Scientist: The target is cytosine deaminase: MAILSDMDAFGVRVAYQQAKKSYDEGGIPIGSCIVHTTSRGVEVLGQGHNSRVQKSSATLHGEISALEDAGRLKAEVYRGATIYTTLSPCIMCTGAILLYKIPRVVIAENRNFVGGEELLRKNGVEVVVLDDDQCKELMGRFIKERPNIWYEDIGENVPNA

The starting nanobody, numbered sequentially rather than by an antibody scheme, is: QLQLQESGPGLVKPSETLSLTCTVSGGSSFSDDTIEGWIRQPPGKGLEWIGHIFNGEDIDYEPSLENRVTISVDTSKNQFSLKLSSVTAADTAVYYCARLDVSRFRLHRGQGTLVTVSS

The two are predicted to dock like this:
Amino acid sequence: MAILSDMDAFGVRVAYQQAKKSYDEGGIPIGSCIVHTTSRGVEVLGQGHNSRVQKSSATLHGEISALEDAGRLKAEVYRGATIYTTLSPCIMCTGAILLYKIPRVVIAENRNFVGGEELLRKNGVEVVVLDDDQCKELMGRFIKERPNIWYEDIGENVPNA
Amino acid sequence: QLQLQESGPGLVKPSETLSLTCTVSGGSSFSDDTIEGWIRQPPGKGLEWIGHIFNGEDIDYEPSLENRVTISVDTSKNQFSLKLSSVTAADTAVYYCARLDVSRFRLHRGQGTLVTVSS
């Protein structure tokens, strides 16, 4: 189990609040935020949640929503960033992280899904997995309640249905 | 200068209720850009999230604790509190209160207070 810093513990709570907002709206409860660390301090660049349901979107996973909220940034900004996300990033979101060379990803949990963590590590991204119980419970609840929506979001059919 | 300070008993007997208060001074009151919360560090273990308050109103708990934990807010005193019922030795930890300024991603944490559960 990874040792939490105080900042990482709270950064995951920001991502969780986005996940909870999505759940309360009937959407997939995956939230993310992007934080920029400089010598002058730490800033939130953007945050968001999976909006497949809310916006009828094939691409707005939590990480992509957070990138969209951060807007158009210069390459050097991403290179000082950390992404906090409630669930292991899928291959699409992994590609976005690698494209912008974001050096650090903090993942609240990967019990409900494992995405591109190995690819991130192979490409020099620091990957921290926290095994957060609150995020696991929320996502697990959604999968039980709405399995068709969840498997649709990862391009799959419900297993053994 | 924003400061957070924990207060409450350092020794609690098994089966009783652990009760702590966090006093926030020198900053704005509870607002729509803050997360307040309680974390703890049991001896020899990492930090554990207990619960948090969003916008001074929306309170969520760690699922493994939610049947025993209550967090409350007293906005008139700029305080928030933790009650953890039916404690056992496993609840012995250093307890911290904290506030995150979400927009600036700036964490303010109390110094921590050791709570020992012992007969």

Colleague: All structures and binding outcomes here are computed predictions, not measurements.

Scientist: What happens if the nanobody takes aspartate 58 to histidine in CDR2, with valine 102 to alanine and arginine 106 to leucine in CDR3?

Colleague: Predicted binding is much weaker. Originally, Asp58 forms a salt bridge with target Lys20, Val102 rests against target Val14, and Arg106 has no steady partner. The mutant has no reliable pose, so losing the charge pair or the hydrophobic contact is only a possible cause.

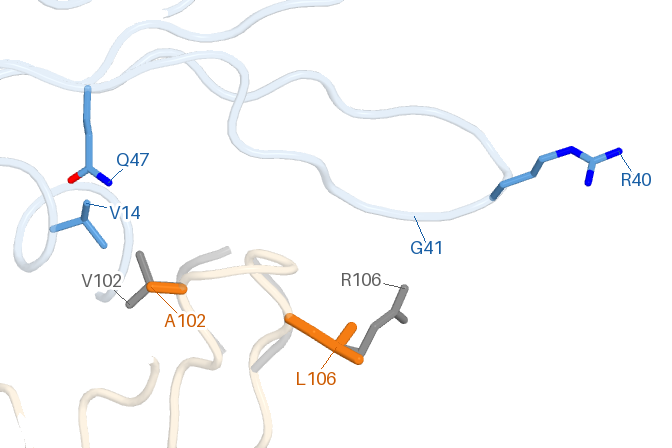
Valine 102 to alanine and arginine 106 to leucine, with old side chains gray, new ones orange, and target Val14, Arg40, Gly41 and Gln47 blue. These views use one predicted model apiece and draw its polar contacts as dashes; some don't hold up in repeat predictions, and the text doesn't count them.

Scientist: And phenylalanine 54 to aspartate, in CDR2?

Colleague: A large predicted loss. The ring lies against target Gln17, and a short, charged side chain probably cannot replace that surface. The mutant's placement is uncertain.

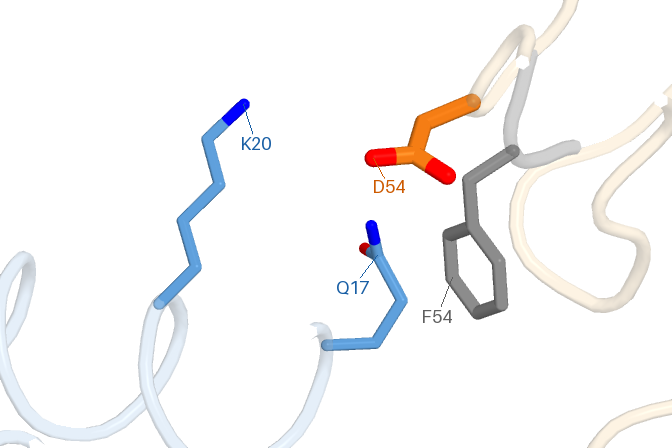
Phenylalanine 54 to aspartate, with target Gln17 and Lys20.

Scientist: What about isoleucine 35 to alanine in CDR1, with arginine 106 to glutamate and leucine 107 to aspartate in CDR3?

Colleague: Predicted binding is far weaker, with no dependable pose. Ile35 contacts target Arg13 and Val14, while Leu107 covers target Asp6, Met7 and Phe10. Stripping hydrophobic surface and putting an acid near Asp6 could both hurt.

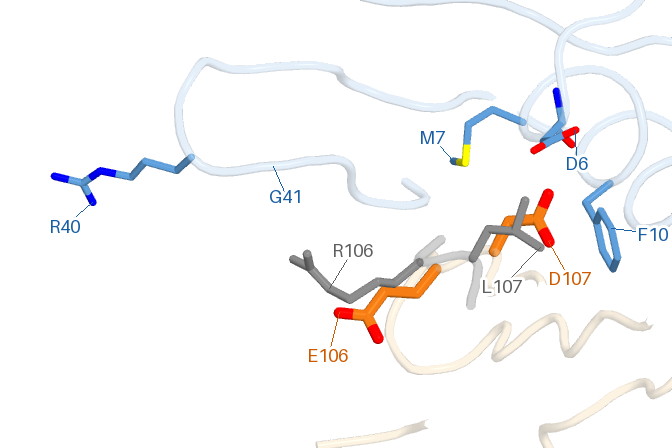
Leucine 107 to aspartate and arginine 106 to glutamate, overlaid on the earlier pose, with target Asp6, Met7, Phe10 and Arg40.

Scientist: How does aspartate 58 to glycine fare?

Colleague: It gives a predicted loss. Glycine cannot form the salt bridge to target Lys20 and may loosen the loop, though the mutant's contacts are unresolved.

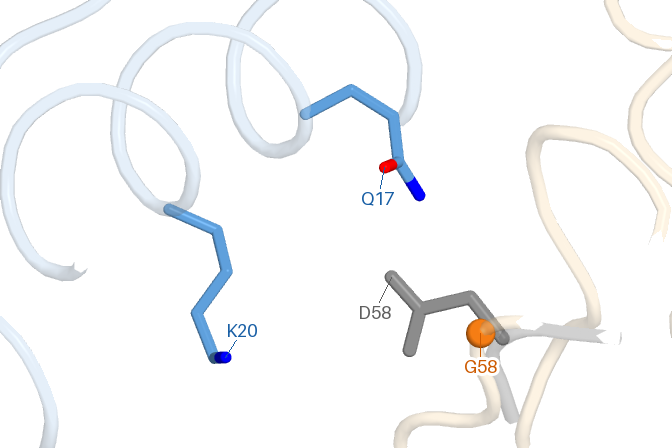
Aspartate 58 to glycine, with target Gln17 and Lys20.

Scientist: And phenylalanine 54 to asparagine?

Colleague: Much weaker predicted binding, without a trustworthy pose. Neutral asparagine suffers as aspartate does, which points to lost ring packing against target Gln17 more than to charge.

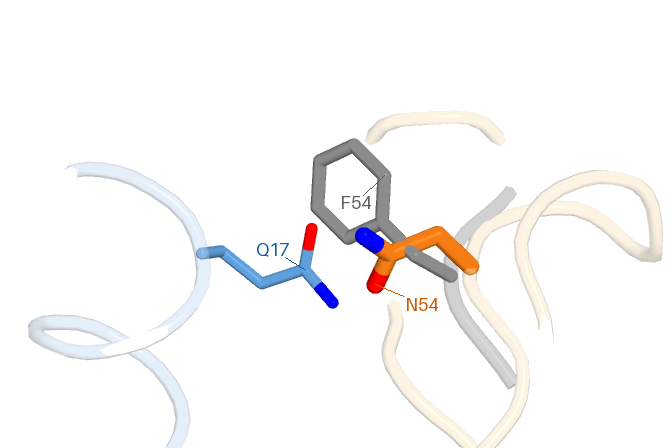
Phenylalanine 54 to asparagine, overlaid on the earlier pose, with target Gln17.

Scientist: Suppose isoleucine 35 to leucine comes with leucine 100 to tyrosine, in CDR3?

Colleague: The predicted loss is large. Ile35 and Leu100 face one target helix, with Leu100 against its Phe10. Tyrosine may crowd that spot, but two mutations and an uncertain pose leave the cause open.

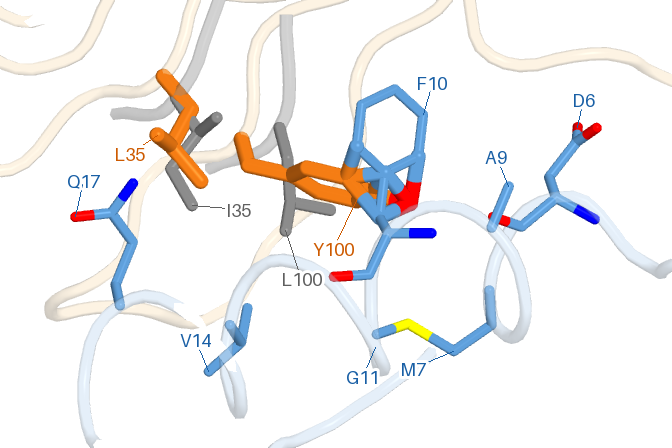
Isoleucine 35 to leucine and leucine 100 to tyrosine, with target residues including Phe10 and Val14.

Scientist: What does arginine 106 to isoleucine do?

Colleague: Predicted binding is about the same. Neither side chain holds a steady target contact, which probably explains the tolerance. The starting design remains the current lead.

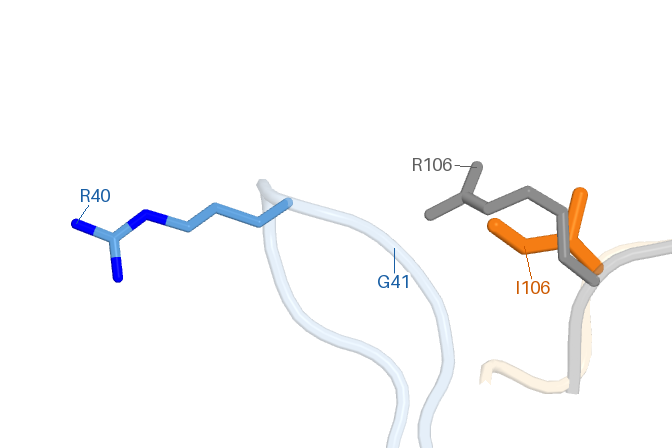
Arginine 106 to isoleucine, with target Arg40 and Gly41.

Scientist: And isoleucine 35 to valine?

Colleague: That brings a large predicted loss. Valine is one carbon smaller and may fall short of target Arg13 and Val14, although no reliable pose confirms it.

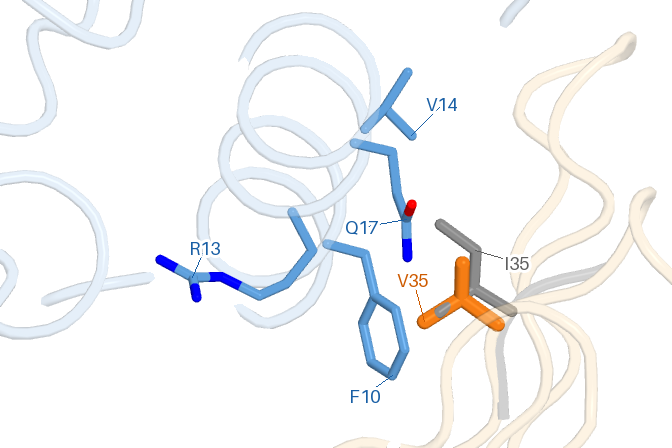
Isoleucine 35 to valine, with target Phe10, Arg13, Val14 and Gln17.

Scientist: In CDR3, what about valine 102 to tyrosine with serine 103 to methionine?

Colleague: Predicted binding is weaker. Val102 sits against target Val14, and Ser103 grazes target Val44. The bulkier pair may fit poorly, but the mutant cannot be placed confidently.

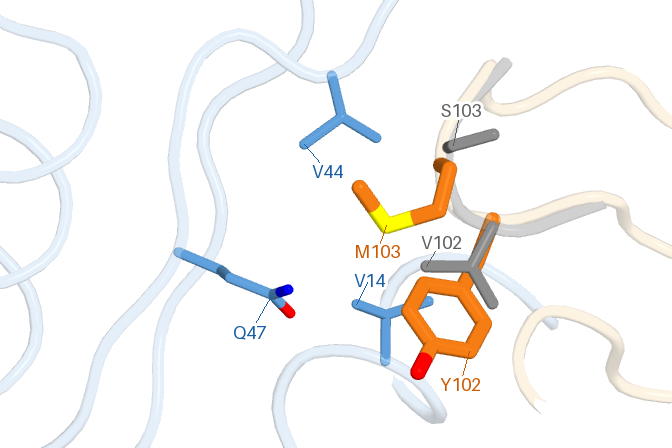
Valine 102 to tyrosine and serine 103 to methionine, with target Val14, Val44 and Gln47.

Scientist: How about isoleucine 35 to leucine, aspartate 60 to histidine in CDR2, and leucine 100 to glycine?

Colleague: There is little predicted change, so the current lead stays. Leu35 contacts target Phe10 instead of Val14, keeping Arg13. His60 trades the salt bridge with target Lys20 for packing against it and Tyr16. Gly100 only brushes target Phe10, which now meets binder Phe105 rather than Ala98. Opposing effects may cancel.

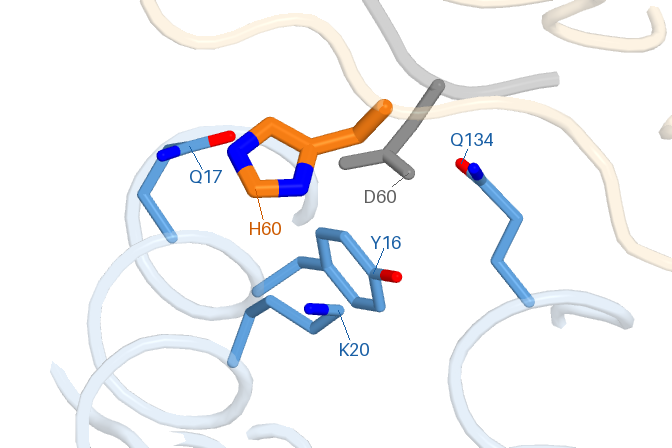
Aspartate 60 to histidine, with target Tyr16, Gln17, Lys20 and Gln134.

Scientist: And aspartate 60 to glutamate, with arginine 104 to glutamate and phenylalanine 105 to arginine in CDR3?

Colleague: Predicted binding is far weaker, and the pose is unsettled. Phe105 occupies a largely hydrophobic patch formed by target Met7, Gly11, Val35, Val42, Val44 and Tyr84. Burying a charge there is probably costly, though the other mutations may contribute.

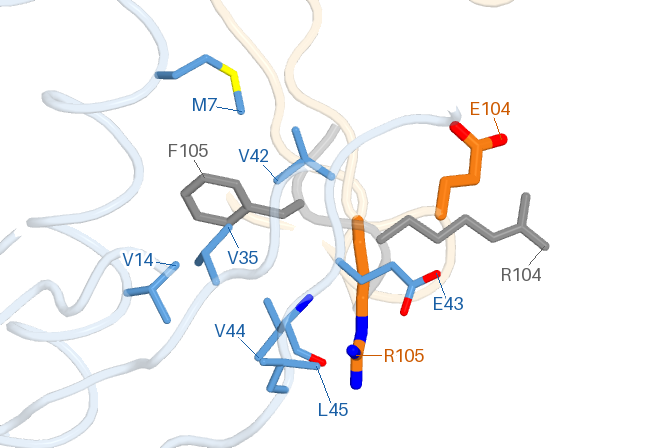
Phenylalanine 105 to arginine and arginine 104 to glutamate, overlaid on the earlier pose, with target Met7, Val35, Val42, Glu43 and Val44.

Scientist: What does leucine 100 to glycine do alone?

Colleague: It gives a large predicted gain and becomes the current lead. Gly100 hardly touches target Phe10, and binder Ala98 loses that contact, but binder Phe105 gains it. Binder Asp60 also settles against target Tyr16. Removing the leucine seems to let the helix seat better. By inference, Leu35, His60 or both masked this benefit earlier.

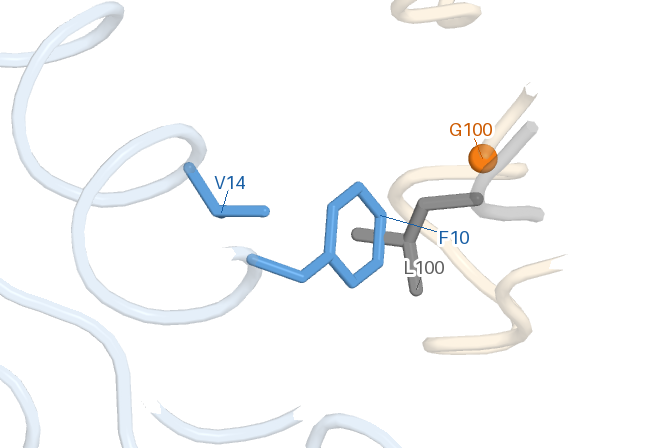
Leucine 100 to glycine, with target Phe10 and Val14.

Scientist: On that background, what about aspartate 60 to asparagine?

Colleague: Predicted binding is much weaker. Asn60 still lies against target Tyr16 but loses the hydrogen bond to it and the salt bridge to target Lys20, suggesting that the charge matters here.

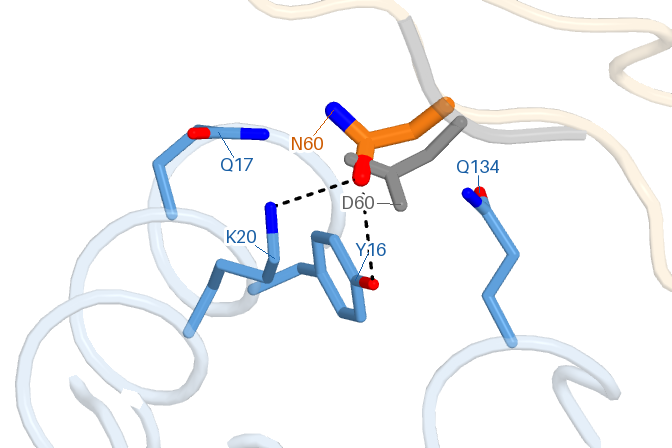
Aspartate 60 to asparagine, with target Tyr16, Gln17, Lys20 and Gln134.

Scientist: And isoleucine 35 to phenylalanine, with histidine 52 to leucine in CDR2?

Colleague: A large predicted loss. Position 35 loses target Val14, and position 52 gives up target Tyr16 and a hydrogen bond to Gln17 for contact with Arg13. Binder Phe54 gains target Tyr16, while binder Asp58 bridges to target Lys20 but nears the like-charged Asp24. The new contacts apparently fail to compensate.

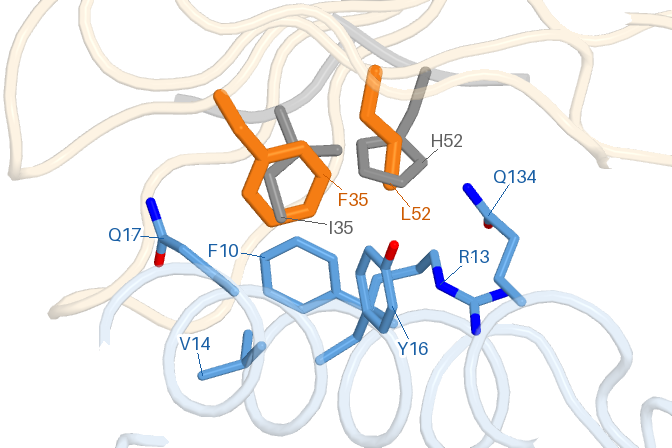
Isoleucine 35 to phenylalanine and histidine 52 to leucine, with target Phe10, Arg13, Val14, Tyr16 and Gln17.

Scientist: What if aspartate 60 to asparagine comes with leucine 107 to tyrosine?

Colleague: Predicted binding is stronger, and both enter the current lead. Asn60 again loses its polar contacts, but binder Asp58 now pairs with target Lys20. Tyr107 keeps target Asp6 and Phe10 while losing Met7. Since Asn60 alone hurts, tyrosine appears to help in this setting, perhaps by shifting the pose; its own contacts don't explain the gain.

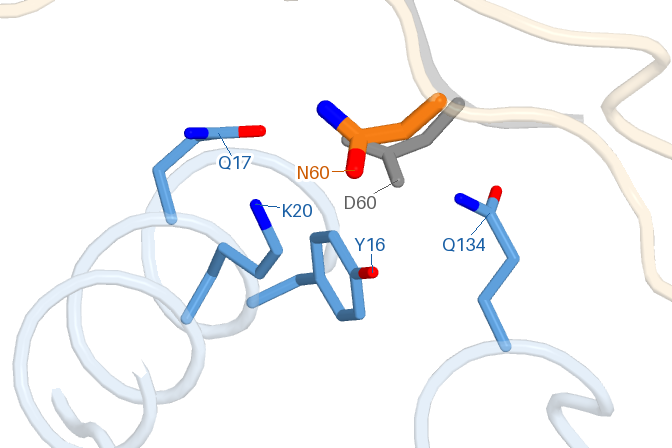
Aspartate 60 to asparagine, with target Tyr16, Gln17, Lys20 and Gln134.

Scientist: Within CDR3, how about aspartate 101 to glutamate, phenylalanine 105 to asparagine and tyrosine 107 to aspartate?

Colleague: Far weaker predicted binding, with no credible pose. Asp101 only skims target Phe10, whereas both rings press against it and Phe105 also fills the hydrophobic patch. Losing the rings is the likelier cause, though neither is isolated.

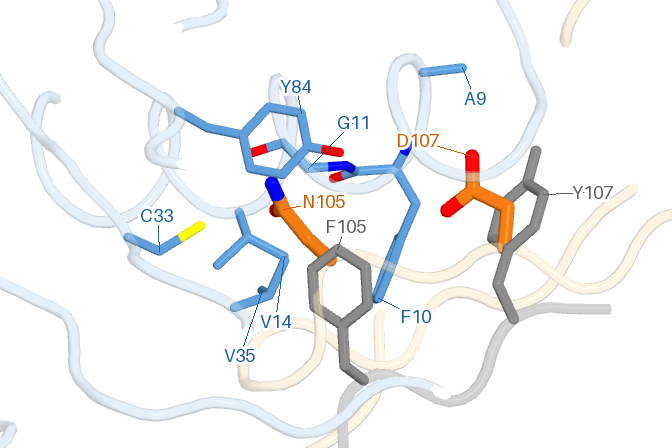
Phenylalanine 105 to asparagine and tyrosine 107 to aspartate, overlaid on the earlier pose, with target Phe10, Gly11, Val35 and Tyr84.

Scientist: And isoleucine 35 to leucine, serine 103 to arginine and tyrosine 107 to leucine?

Colleague: A predicted gain, making this the current lead. Where serine only grazed target Val44, Arg103 forms a backbone-to-backbone hydrogen bond with that strand residue, and binder Phe105 adds target Glu43. Leu107 keeps target Asp6 and Phe10, Leu35 drops target Val14, and binder His52 loses target Arg13. Better strand contact may explain the gain, but no single mutation can take credit.

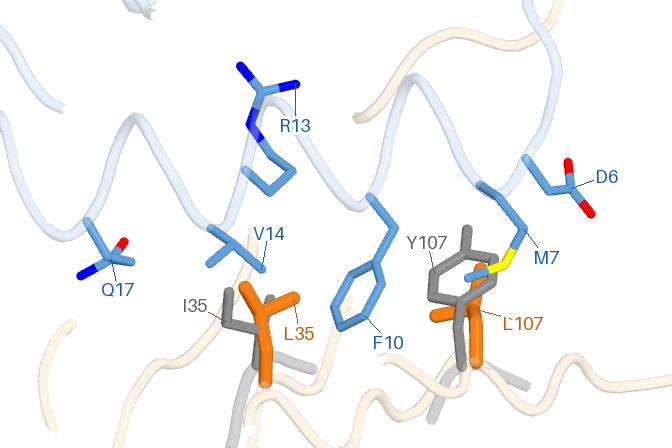
Isoleucine 35 to leucine and tyrosine 107 to leucine, with target Asp6, Phe10, Arg13 and Val14.

Scientist: What about arginine 104 to threonine?

Colleague: Predicted binding is weaker. Arg104 lightly touches target Val42 and Glu43, and threonine reaches only Val42. Yet binder Arg103 loses its hydrogen bond, Phe105 loses target Glu43, and Leu35 loses target Phe10. Arg104 may therefore support the loop's shape.

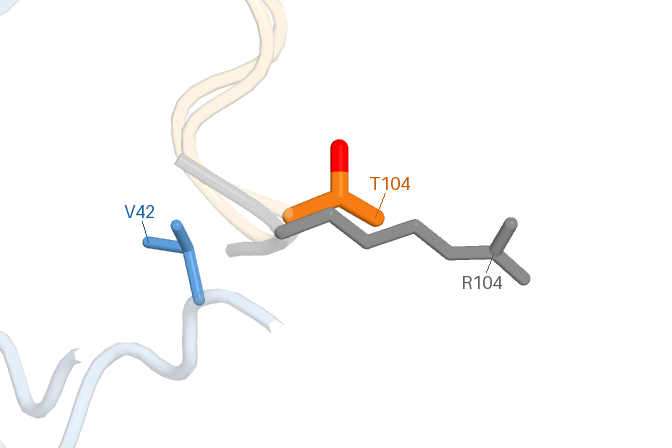
Arginine 104 to threonine, with target Val42.

Scientist: Which design is best overall?

Colleague: The one carrying isoleucine 35 to leucine, aspartate 60 to asparagine, leucine 100 to glycine and serine 103 to arginine. Its interface is confidently modelled, and its predicted binding is much stronger than the starting design's: QLQLQESGPGLVKPSETLSLTCTVSGGSSFSDDTLEGWIRQPPGKGLEWIGHIFNGEDINYEPSLENRVTISVDTSKNQFSLKLSSVTAADTAVYYCARGDVRRFRLHRGQGTLVTVSS

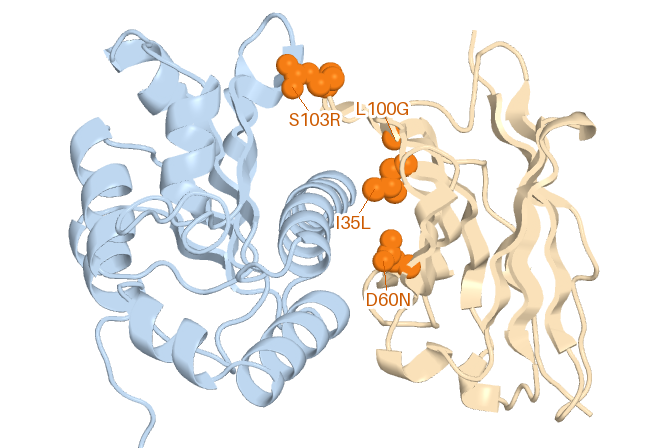
The whole final complex, with the target pale blue, the binder pale orange, and side chains that differ from the start as orange spheres.

Scientist: So what does this target want from a binder?

Colleague: The predictions favor hydrophobic cover around target Phe10 and the nearby strands. In the binder, that means phenylalanine at 105, leucine or tyrosine at 107, valine at 102, isoleucine or leucine at 35, and glycine at 100 to leave room. Binder Arg103 and Arg104 accompany a backbone hydrogen bond to target Val44.

Around target Tyr16, Gln17 and Lys20, they favor binder His52, a ring at 54, and an acid at 58 or 60 paired with the lysine. In the best design, Asp58 supplies that charge while Asn60 hydrogen-bonds to all three target residues.

They disfavor small polar residues at binder position 54, valine at 35, threonine at 104, and leaving target Lys20 without an acidic partner. Less certainly, since the evidence comes from combined mutations, they argue against bulk at 100, polar replacements at 105, and an acid at 107 beside target Asp6.